An arginine projects from a helix at one side of this site, offering a binder a positive charge, a long aliphatic stem and a backbone to hydrogen-bond with. It belongs to a DUF4158 domain-containing protein from Actinomycetes, shown here in what may be just one domain.

Target: MARLRSFPEIGRVELIRHFTLTDADEAFLRKFRTGRNLFGAAVQLCALPWLGYVPDDVSSAPAAAVGRLSQCLGVPMGELRDYGARSQTRTDHLREIAAYAGWRCAAGTMSSSPSRCGA

Starting nanobody: DVQLQESGGGLVQAGGSLRLSCAASGSFSSASWAGWWRQAPGKEREFVARIESDGDTDLADSVKGRFTISIDSAENTLALQMNRLKPEDTAVYYCFAWRGGGYWGQGTQVTVSS

Computed backbone of the complex, before any changes:
């Protein structure tokens, strides 16, 4: 679809529903050792159940969503600008996130509606 | 789990200095990153400074050249040295650490009078 490059706008309901990390999400994100990588991975992790895909330009995520995660993770918003400069890094992270998201849903860990589990 | 407690806040005249400290129940040297954020009345919490596990530091543009962040491994404290303070630096300052999850302190008030 032509929408795979950039993020769409987000409403307040979707913002709170999808850009709120659970304890399990934080435990999974622990594997990412830098603030930049953890921040970028968190954006991708939240985007997947929201959109059913993750846009290629992770830095295009809505400012409200980025700001919410920035405060949760203690990472300045500007770090996201440089995330995914190496496309292989972003793609590798997305593979791990997709595997976790399947495990999370299969293990009964629900961060969104059941209709979004199983991707 | 990590408990964080800030200290060193207070009232200071513009141009003065303060040193904030944050004590932790867990080691800062094993944290992936730790830092300071601040919140002025009526504003959202904003980034001030961060130190990563490899010792790299990052500071907000508004405080570069005036503030310094460091970890004292012997005391297991995170410090923020604040020099040439301005009234705009008036805020509650929060310590943060990422160590398998995000942990915030309760905050310490810094007031800079003109």
């Amino acid at each position: 679809m032509a929408r795979l490059r950039s993020f769409p706008e987000i409403g307040r309901v979707e913002l709170i529903r999808h850009f709120t990390l659970t304890d399990a999400d934080e435990a999974f994100l622990r594997k990412f050792r830098t603030g930049r990588n953890l921040f970028g991975a968190a954006v991708q992790l939240c985007a997947l159940p929201w959109l059913g895909y993750v846009p290629d330009d992770v830095s295009s995520a809505p400012a409200a969503a980025v700001g919410r995660l920035s405060q949760c993770l203690g990472v300045p918003m500007g770090e996201l600008r440089d995330y995914g400069a190496r496309s292989q890094t972003r793609t590798d992270h997305l593979r791990e996130i997709a595997a976790y998201a399947g495990w999370r849903c299969a293990a009964g860990t629900m961060s969104s509606s059941p209709s979004r589990c199983g991707a | 789990d990590v408990q964080l407690q800030e200290s060193g806040g207070g009232l200071v005249q513009a141009g003065g200095s303060l040193r904030l400290s944050c004590a932790a129940s867990g080691s800062f040297s094993s944290a992936s990153w730790a830092g300071w954020w601040r919140q002025a009345p009526g504003k959202e919490r904003e980034f001030v400074a961060r130190i990563e596990s490899d010792g790299d530091t990052d500071l907000a543009d508004s405080v570069k050249g005036r503030f310094t962040i460091s970890i004292d491994s012997a005391e297991n404290t995170l410090a923020l040295q604040m020099n040439r303070l301005k009234p705009e630096d008036t805020a509650v300052y929060y310590c943060f650490a990422w160590r398998g999850g995000g942990y915030w302190g309760q905050g310490t008030q810094v007031t800079v009078s003109s």

Numbering runs sequentially along each chain, without an antibody scheme. All structures and binding outcomes here are computed predictions, untested by experiment.

The arginine is the target's Arg30, a helical turn from Glu26 and Ala27. Beyond it lie Arg33, Thr34, Gly35 and Leu38, while a second stretch runs from Gln71 to Glu79. The nanobody meets these with CDR1 (around position 32), CDR2 (around 52), CDR3 (around 98) and some framework. Each step applies script-chosen binder edits to the best design so far.

We begin with Ser32→Asp/Trp98→Tyr. The serine grazes the target's Arg33, and the tryptophan lies against its Glu26, Leu38 and Leu73. Introducing the pair increases predicted affinity, and both are kept. Asp32 forms a salt bridge with target Arg30, while Tyr98 retains Leu73 and hydrogen-bonds to Glu26. Each gives a charged target residue a partner, which plausibly outweighs the backbone hydrogen bonds lost elsewhere.

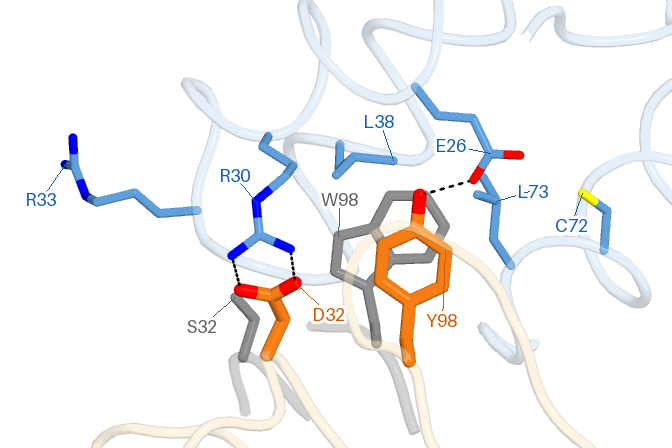
Trp98→Tyr/Ser32→Asp near target Glu26, Arg30 and Leu73, with old side chains gray, new ones orange and target residues blue. In every panel, a dashed line is a polar contact in that particular model; the description keeps to bonds found in a majority of the models.

Next is Trp33→His/Arg99→Tyr. Trp33 spreads over the target's Thr34, Gly35, Leu38, Leu73 and Val75 and bonds to the Leu73 backbone; Arg99 has no steady partner. This yields a binder predicted to grip far more firmly, and it becomes the best design so far. His33 keeps the backbone bond and rests on target Gly74, while Tyr99 just brushes Arg30. Removing a positive charge near that arginine may help, as may a smaller ring, but the two effects cannot be separated.

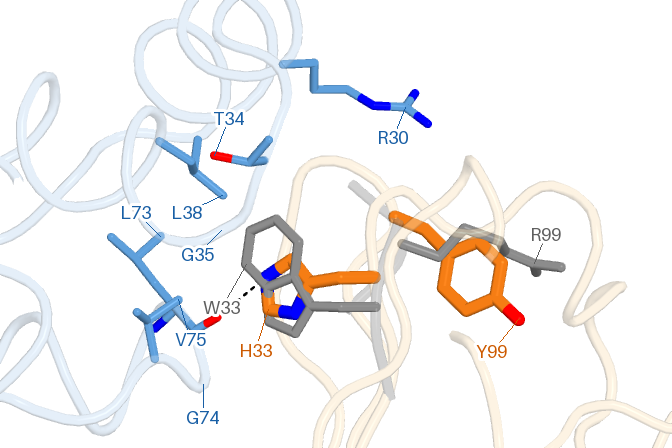
Trp33→His/Arg99→Tyr with target Arg30, Gly35, Leu73 and Gly74.

Asp32→Leu/His33→Phe/Thr57→Ile/Gly100→Asp replaces the salt bridge to target Arg30, the ring bonded to Leu73, a threonine with no lasting contact, and a glycine skimming Glu26, Ala27 and Arg30. Predicted affinity rises, and all four edits carry forward. Leu32 lies along the target's Arg30 and Arg33, Phe33 covers Gly35 and Val75, and Ile57 stays out of contact. Asp100 bonds to Ala27, backbone to backbone, and the binder's Ser30, Tyr98 and Tyr99 gain backbone-mediated bonds to the same helix. That network, with the nonpolar packing, probably repays the lost salt bridge.

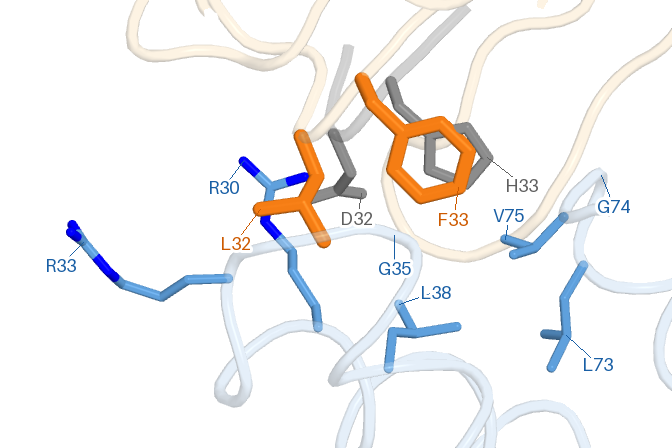
His33→Phe/Asp32→Leu with target Arg30, Arg33, Gly35 and Val75.

In Ala31→His/Phe33→Leu/Arg50→Tyr/Tyr98→Gln, the alanine only grazes target Arg30, but Phe33 covers Gly35 and Val75, Arg50 pairs with Glu79, and Tyr98 sits against Glu26, Leu38 and Leu73. Introducing these edits sharply decreases predicted affinity, and they are dropped. No reliable pose emerges; losing two interface rings and a salt bridge together may be too much.

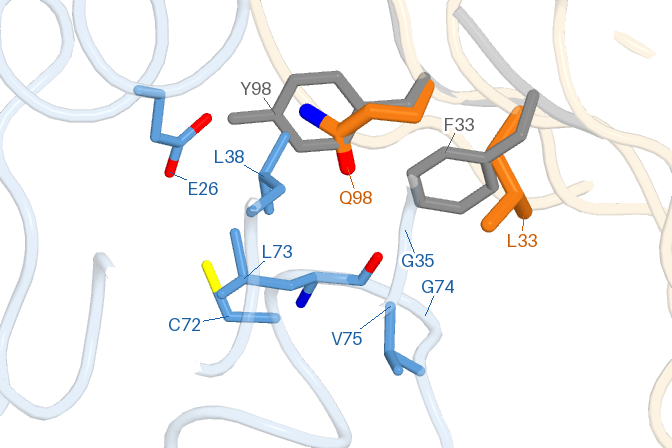
Tyr98→Gln/Phe33→Leu, overlaid on the earlier pose, with target Glu26, Leu38 and Val75.

Leu32→Pro/Glu52→Asp/Phe96→Val/Asp100→Ser alters the leucine on the target's arginines, a glutamate touching Thr34 and bonded to the Gly35 backbone, a ring on Leu73 and Gly74, and the link to Ala27. The resulting binder is expected to hold far less firmly and is discarded. Its placement is uncertain, so I can only suggest that proline distorts CDR1 or that the shorter side chains fall short.

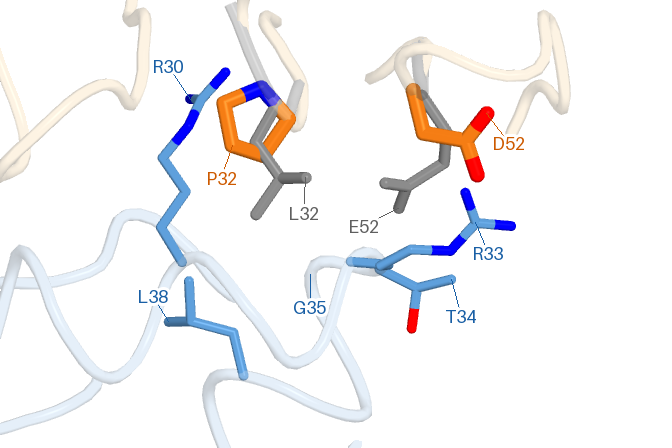
Leu32→Pro/Glu52→Asp, overlaid on the earlier pose, with target Arg30, Thr34 and Gly35.

With Phe33→Gly/Gly102→Gln, the binder gives up its ring over target Gly35 and Val75 and adds a side chain where it lightly meets Glu26 and Cys72. Computed affinity falls steeply, and neither edit stays. There is no trustworthy complex to inspect, though glycine would leave the surface under Phe33 uncovered.

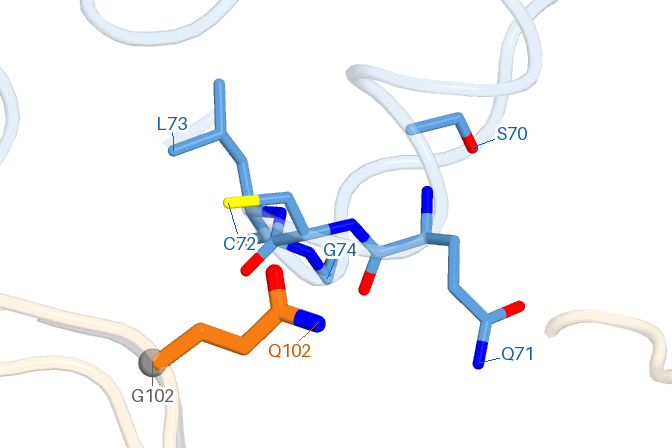
Gly102→Gln, overlaid on the earlier pose, with target Gln71, Cys72 and Leu73.

Leu32→Ala/Asp58→Glu/Asp100→Glu/Gly101→Pro changes the contact with the target's arginines, an acid near Glu79, the link to Ala27 and a glycine skimming Glu26. Introducing the set greatly lowers predicted affinity, so it is rejected. The binder shifts, none of the new residues holds a steady contact, and its Tyr98, Tyr99 and Trp104 lose bonds to the target. Proline may have reshaped CDR3.

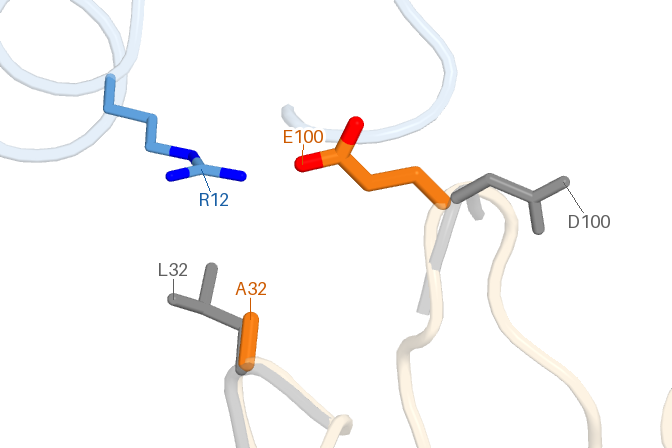
Asp100→Glu/Leu32→Ala, with the old binder laid onto the new pose, and target Arg12.

Glu52→Tyr/Tyr98→Arg/Tyr99→Trp/Asp100→Arg replaces residues bonded to the target's Gly35, Glu26, Arg30 and Ala27, respectively. This gives a much weaker predicted grip and is set aside. No convincing pose is found. Bringing two arginines toward target Arg30 while removing two acids is a plausible cause.

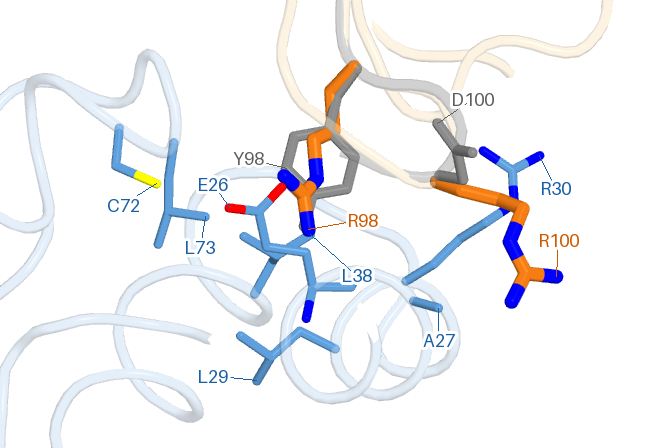
Tyr98→Arg/Asp100→Arg, overlaid on the earlier pose, with target Glu26, Ala27 and Arg30.

Through Phe33→Leu/Asp58→Leu, the binder trades its ring on target Gly35 and Val75, and its like charge beside Glu79, for leucines. Predicted affinity holds about steady, and the best design so far stands. Leu33 touches its patch only lightly and Leu58 grazes Glu79, while Leu32 gains target Leu38 and Tyr98 gains Arg30. Those gains, or relief of the repulsion, may offset looser packing.

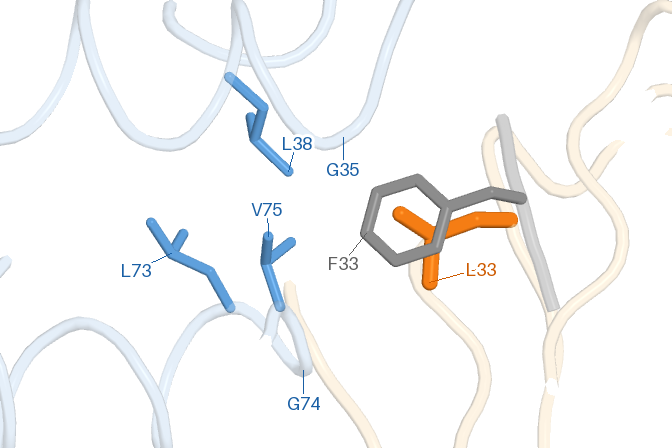
Phe33→Leu with target Gly35, Leu38 and Val75.

Leu32→Lys/Phe96→Met/Asp100→Pro/Gly102→Leu takes in the leucine on target Arg30 and Arg33, the ring on Leu73 and Gly74, the link to Ala27 and the glycine near Cys72. Introducing them leaves predicted affinity essentially unchanged, and they are not adopted. Lys32 bonds to the backbone of target Arg30, Phe32 and Arg33. Met96 keeps Gly74, Pro100 rests on Glu26 and Arg30, and Leu102 covers Cys72 through Gly74. These contacts seem to balance lost bonds to the Glu26, Ala27 and Gln71 backbone.

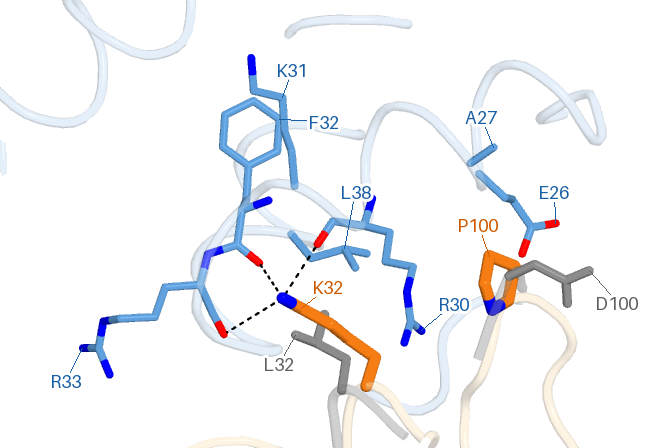
Leu32→Lys/Asp100→Pro with target Glu26, Arg30, Phe32 and Arg33.

Leu32→Ser/Phe33→His/Tyr99→Ala/Asp100→Gly changes the CDR1 pair lying on the target's arginines, Gly35 and Val75, and the CDR3 pair bonded to Arg30 and Ala27. The binder is modelled as gripping far less firmly and is dropped. His33 bonds to the backbone of target Leu73 and Gly74, and Ser32 meets Thr34, but Ala99 disengages and Gly100 makes only glancing contact. The binder's Ser30 and Tyr98 lose their bonds to the helix too, which suggests that this side matters more than the gains.

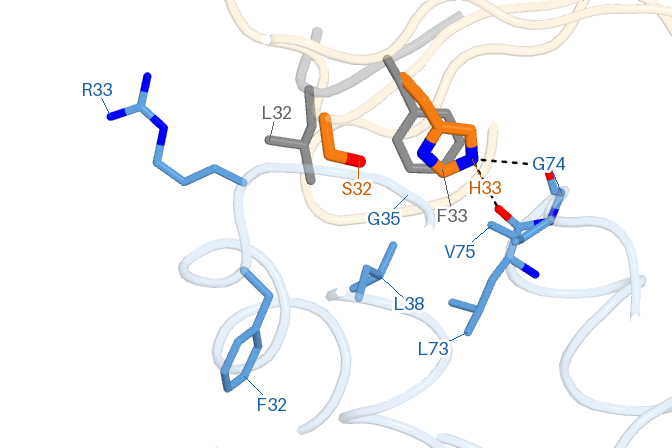
Phe33→His/Leu32→Ser with target Arg33, Gly35, Leu73 and Gly74.

Glu52→Asp/Asp100→Gly shortens the side chain that meets target Thr34 and Gly35 and strips the residue linked to Ala27. Expected affinity drops heavily, no dependable pose remains, and the pair is rejected. Earlier designs docked with Gly100, so I suspect the reach of Glu52, without being able to isolate it.

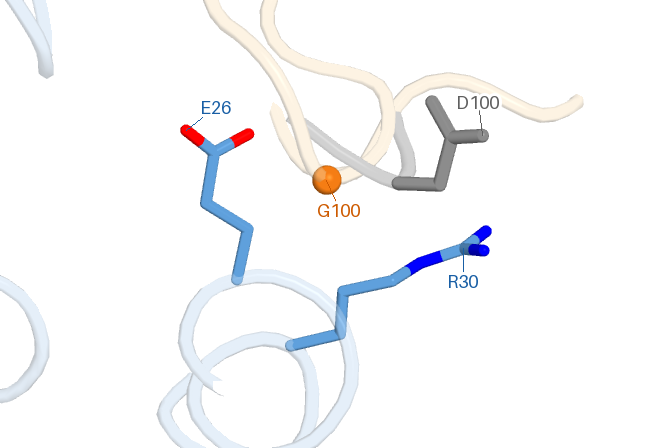
Asp100→Gly with target Glu26 and Arg30.

Tyr98→Asp/Asp100→His replaces the ring against target Glu26, Leu38 and Leu73 and the link to Ala27. Introducing them greatly decreases predicted affinity, and both are discarded. The complex cannot be placed with confidence; aspartate would presumably leave the leucines bare and repel Glu26.

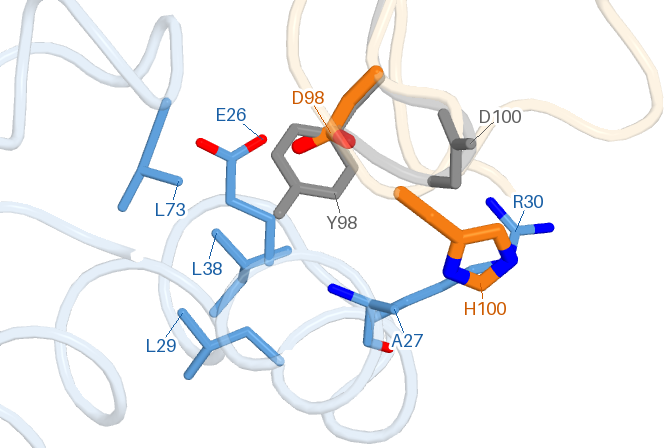
Tyr98→Asp/Asp100→His, overlaid on the earlier pose, with target Glu26, Leu38 and Leu73.

Leu32→Ser/Phe33→Trp/Tyr99→Arg/Asp100→Ser revisits the residues on the target's arginines, Gly35, Val75 and Ala27. The predicted grip is far weaker, and the edits are not kept. Trp33 regains its broad footprint and bond to target Leu73, but Ser32 loses touch, and Arg99 and Ser100 merely brush the helix. Again, broad contact at 33 apparently cannot replace the hold around Arg30.

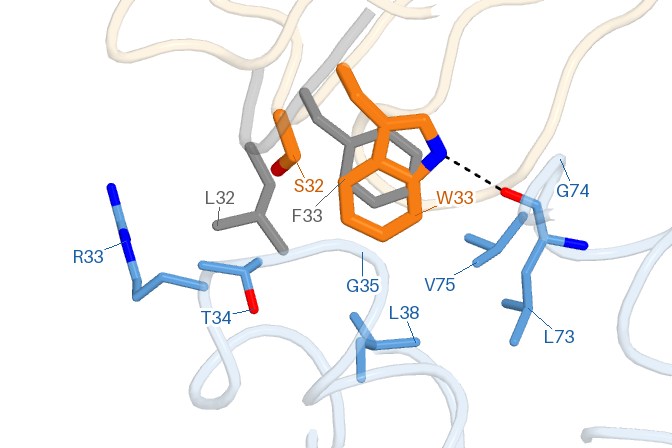
Phe33→Trp/Leu32→Ser with target Arg33, Gly35, Leu38 and Leu73.

With Asp100→Lys/Gly102→Asp, the residue linked to target Ala27 reverses charge and the glycine near Glu26 and Cys72 acquires one. Computed affinity falls a long way, so both are dropped. No pose is credible, perhaps because lysine would approach the target's Arg30 and aspartate its Glu26.

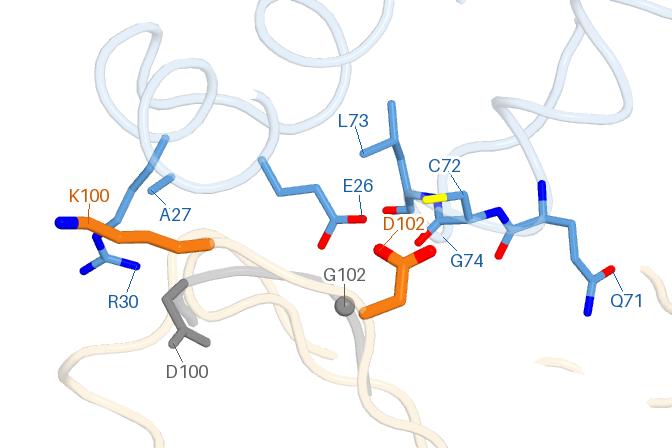
Gly102→Asp/Asp100→Lys, overlaid on the earlier pose, with target Glu26, Arg30 and Cys72.

Asp58→Ser/Gly102→Met removes the acid beside target Glu79 and enlarges the glycine near Glu26 and Cys72. Introducing the pair sharply reduces predicted affinity, and it is rejected. Yet Ser58 hydrogen-bonds to Glu79, and Met102 lies on Cys72 and Leu73 with a backbone bond to Glu26. The binder's Leu32 does lose Arg30, and its Trp37 loses Val75 and Pro76, but the contacts hardly explain so large a drop.

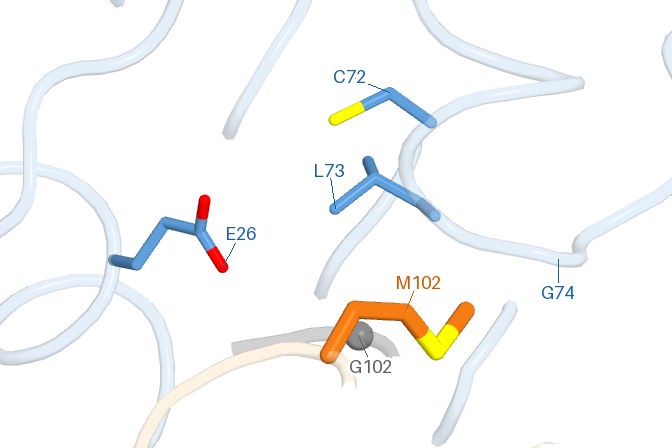
Gly102→Met with target Glu26, Cys72 and Leu73.

Ser30→Trp/Phe33→Tyr/Tyr98→Trp/Asp100→His enlarges the residues that meet target Arg30, Gly35 and Val75, Glu26 and the leucines, and Ala27. This yields a much poorer predicted grip, without a reliable pose, and is set aside. Trp98 was accommodated at the start, so the combined bulk is a likelier problem than that ring alone.

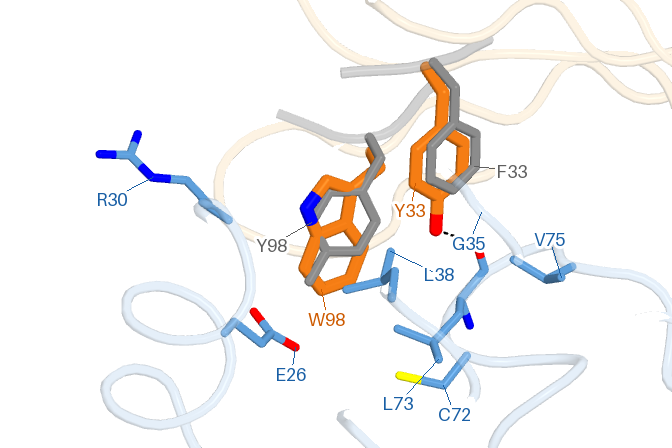
Tyr98→Trp/Phe33→Tyr, overlaid on the earlier pose, with target Glu26, Leu38 and Val75.

Phe33→Leu/Tyr99→Asp changes the ring on target Gly35 and Val75 and the residue whose backbone bonds to Arg30. Predicted affinity falls, and the pair is not kept. Asp99 forms a salt bridge with Arg30, while Leu33 again sits loosely. Since Leu33 was tolerated alongside Leu58, either that partner compensated or aspartate serves less well than tyrosine here.

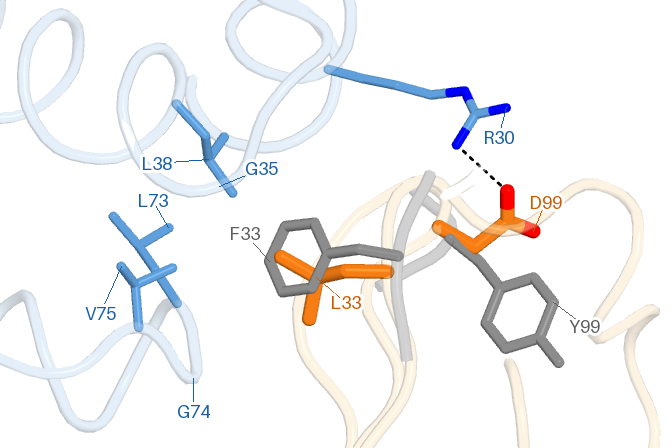
Phe33→Leu/Tyr99→Asp with target Arg30, Gly35 and Val75.

The best design overall comes from the third step, with a confidently modelled interface and far higher predicted affinity than the start. It carries Ser32→Leu/Trp33→Phe/Thr57→Ile/Trp98→Tyr/Arg99→Tyr/Gly100→Asp.

Final nanobody: DVQLQESGGGLVQAGGSLRLSCAASGSFSSALFAGWWRQAPGKEREFVARIESDGDIDLADSVKGRFTISIDSAENTLALQMNRLKPEDTAVYYCFAYYDGGYWGQGTQVTVSS

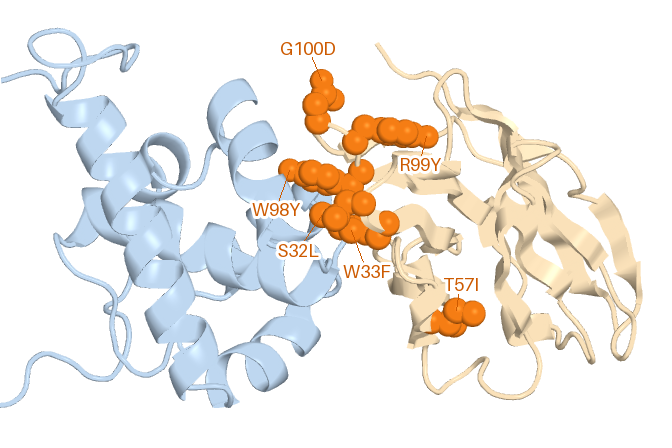
The final complex, target pale blue and binder pale orange, with side chains that differ from the start as orange spheres.

The predictions favor a binder that holds the target's Glu26–Arg30 helix through backbone-mediated hydrogen bonds, here from Ser30, Tyr98, Tyr99 and Asp100. They favor tyrosine at 98 against target Leu38 and Leu73, a side chain at 32 long enough to lie along Arg30 and Arg33, and a moderate ring at 33 over Gly35 and Val75. The binder's Trp37, Phe47 and Phe96 supply aromatic cover for the Leu73–Pro76 stretch, Glu52 reaches Thr34 and Gly35, and Arg50 pairs with Glu79.

They disfavor variants that replace Tyr98 or Glu52, shrink 32 to serine or alanine, or put positive charge at 99 or 100. Of the replacements for Asp100, only proline appears in a design that keeps pace. Because edits always came in groups, these preferences are inferences, and an added salt bridge or hydrogen bond is no guarantee of better predicted binding.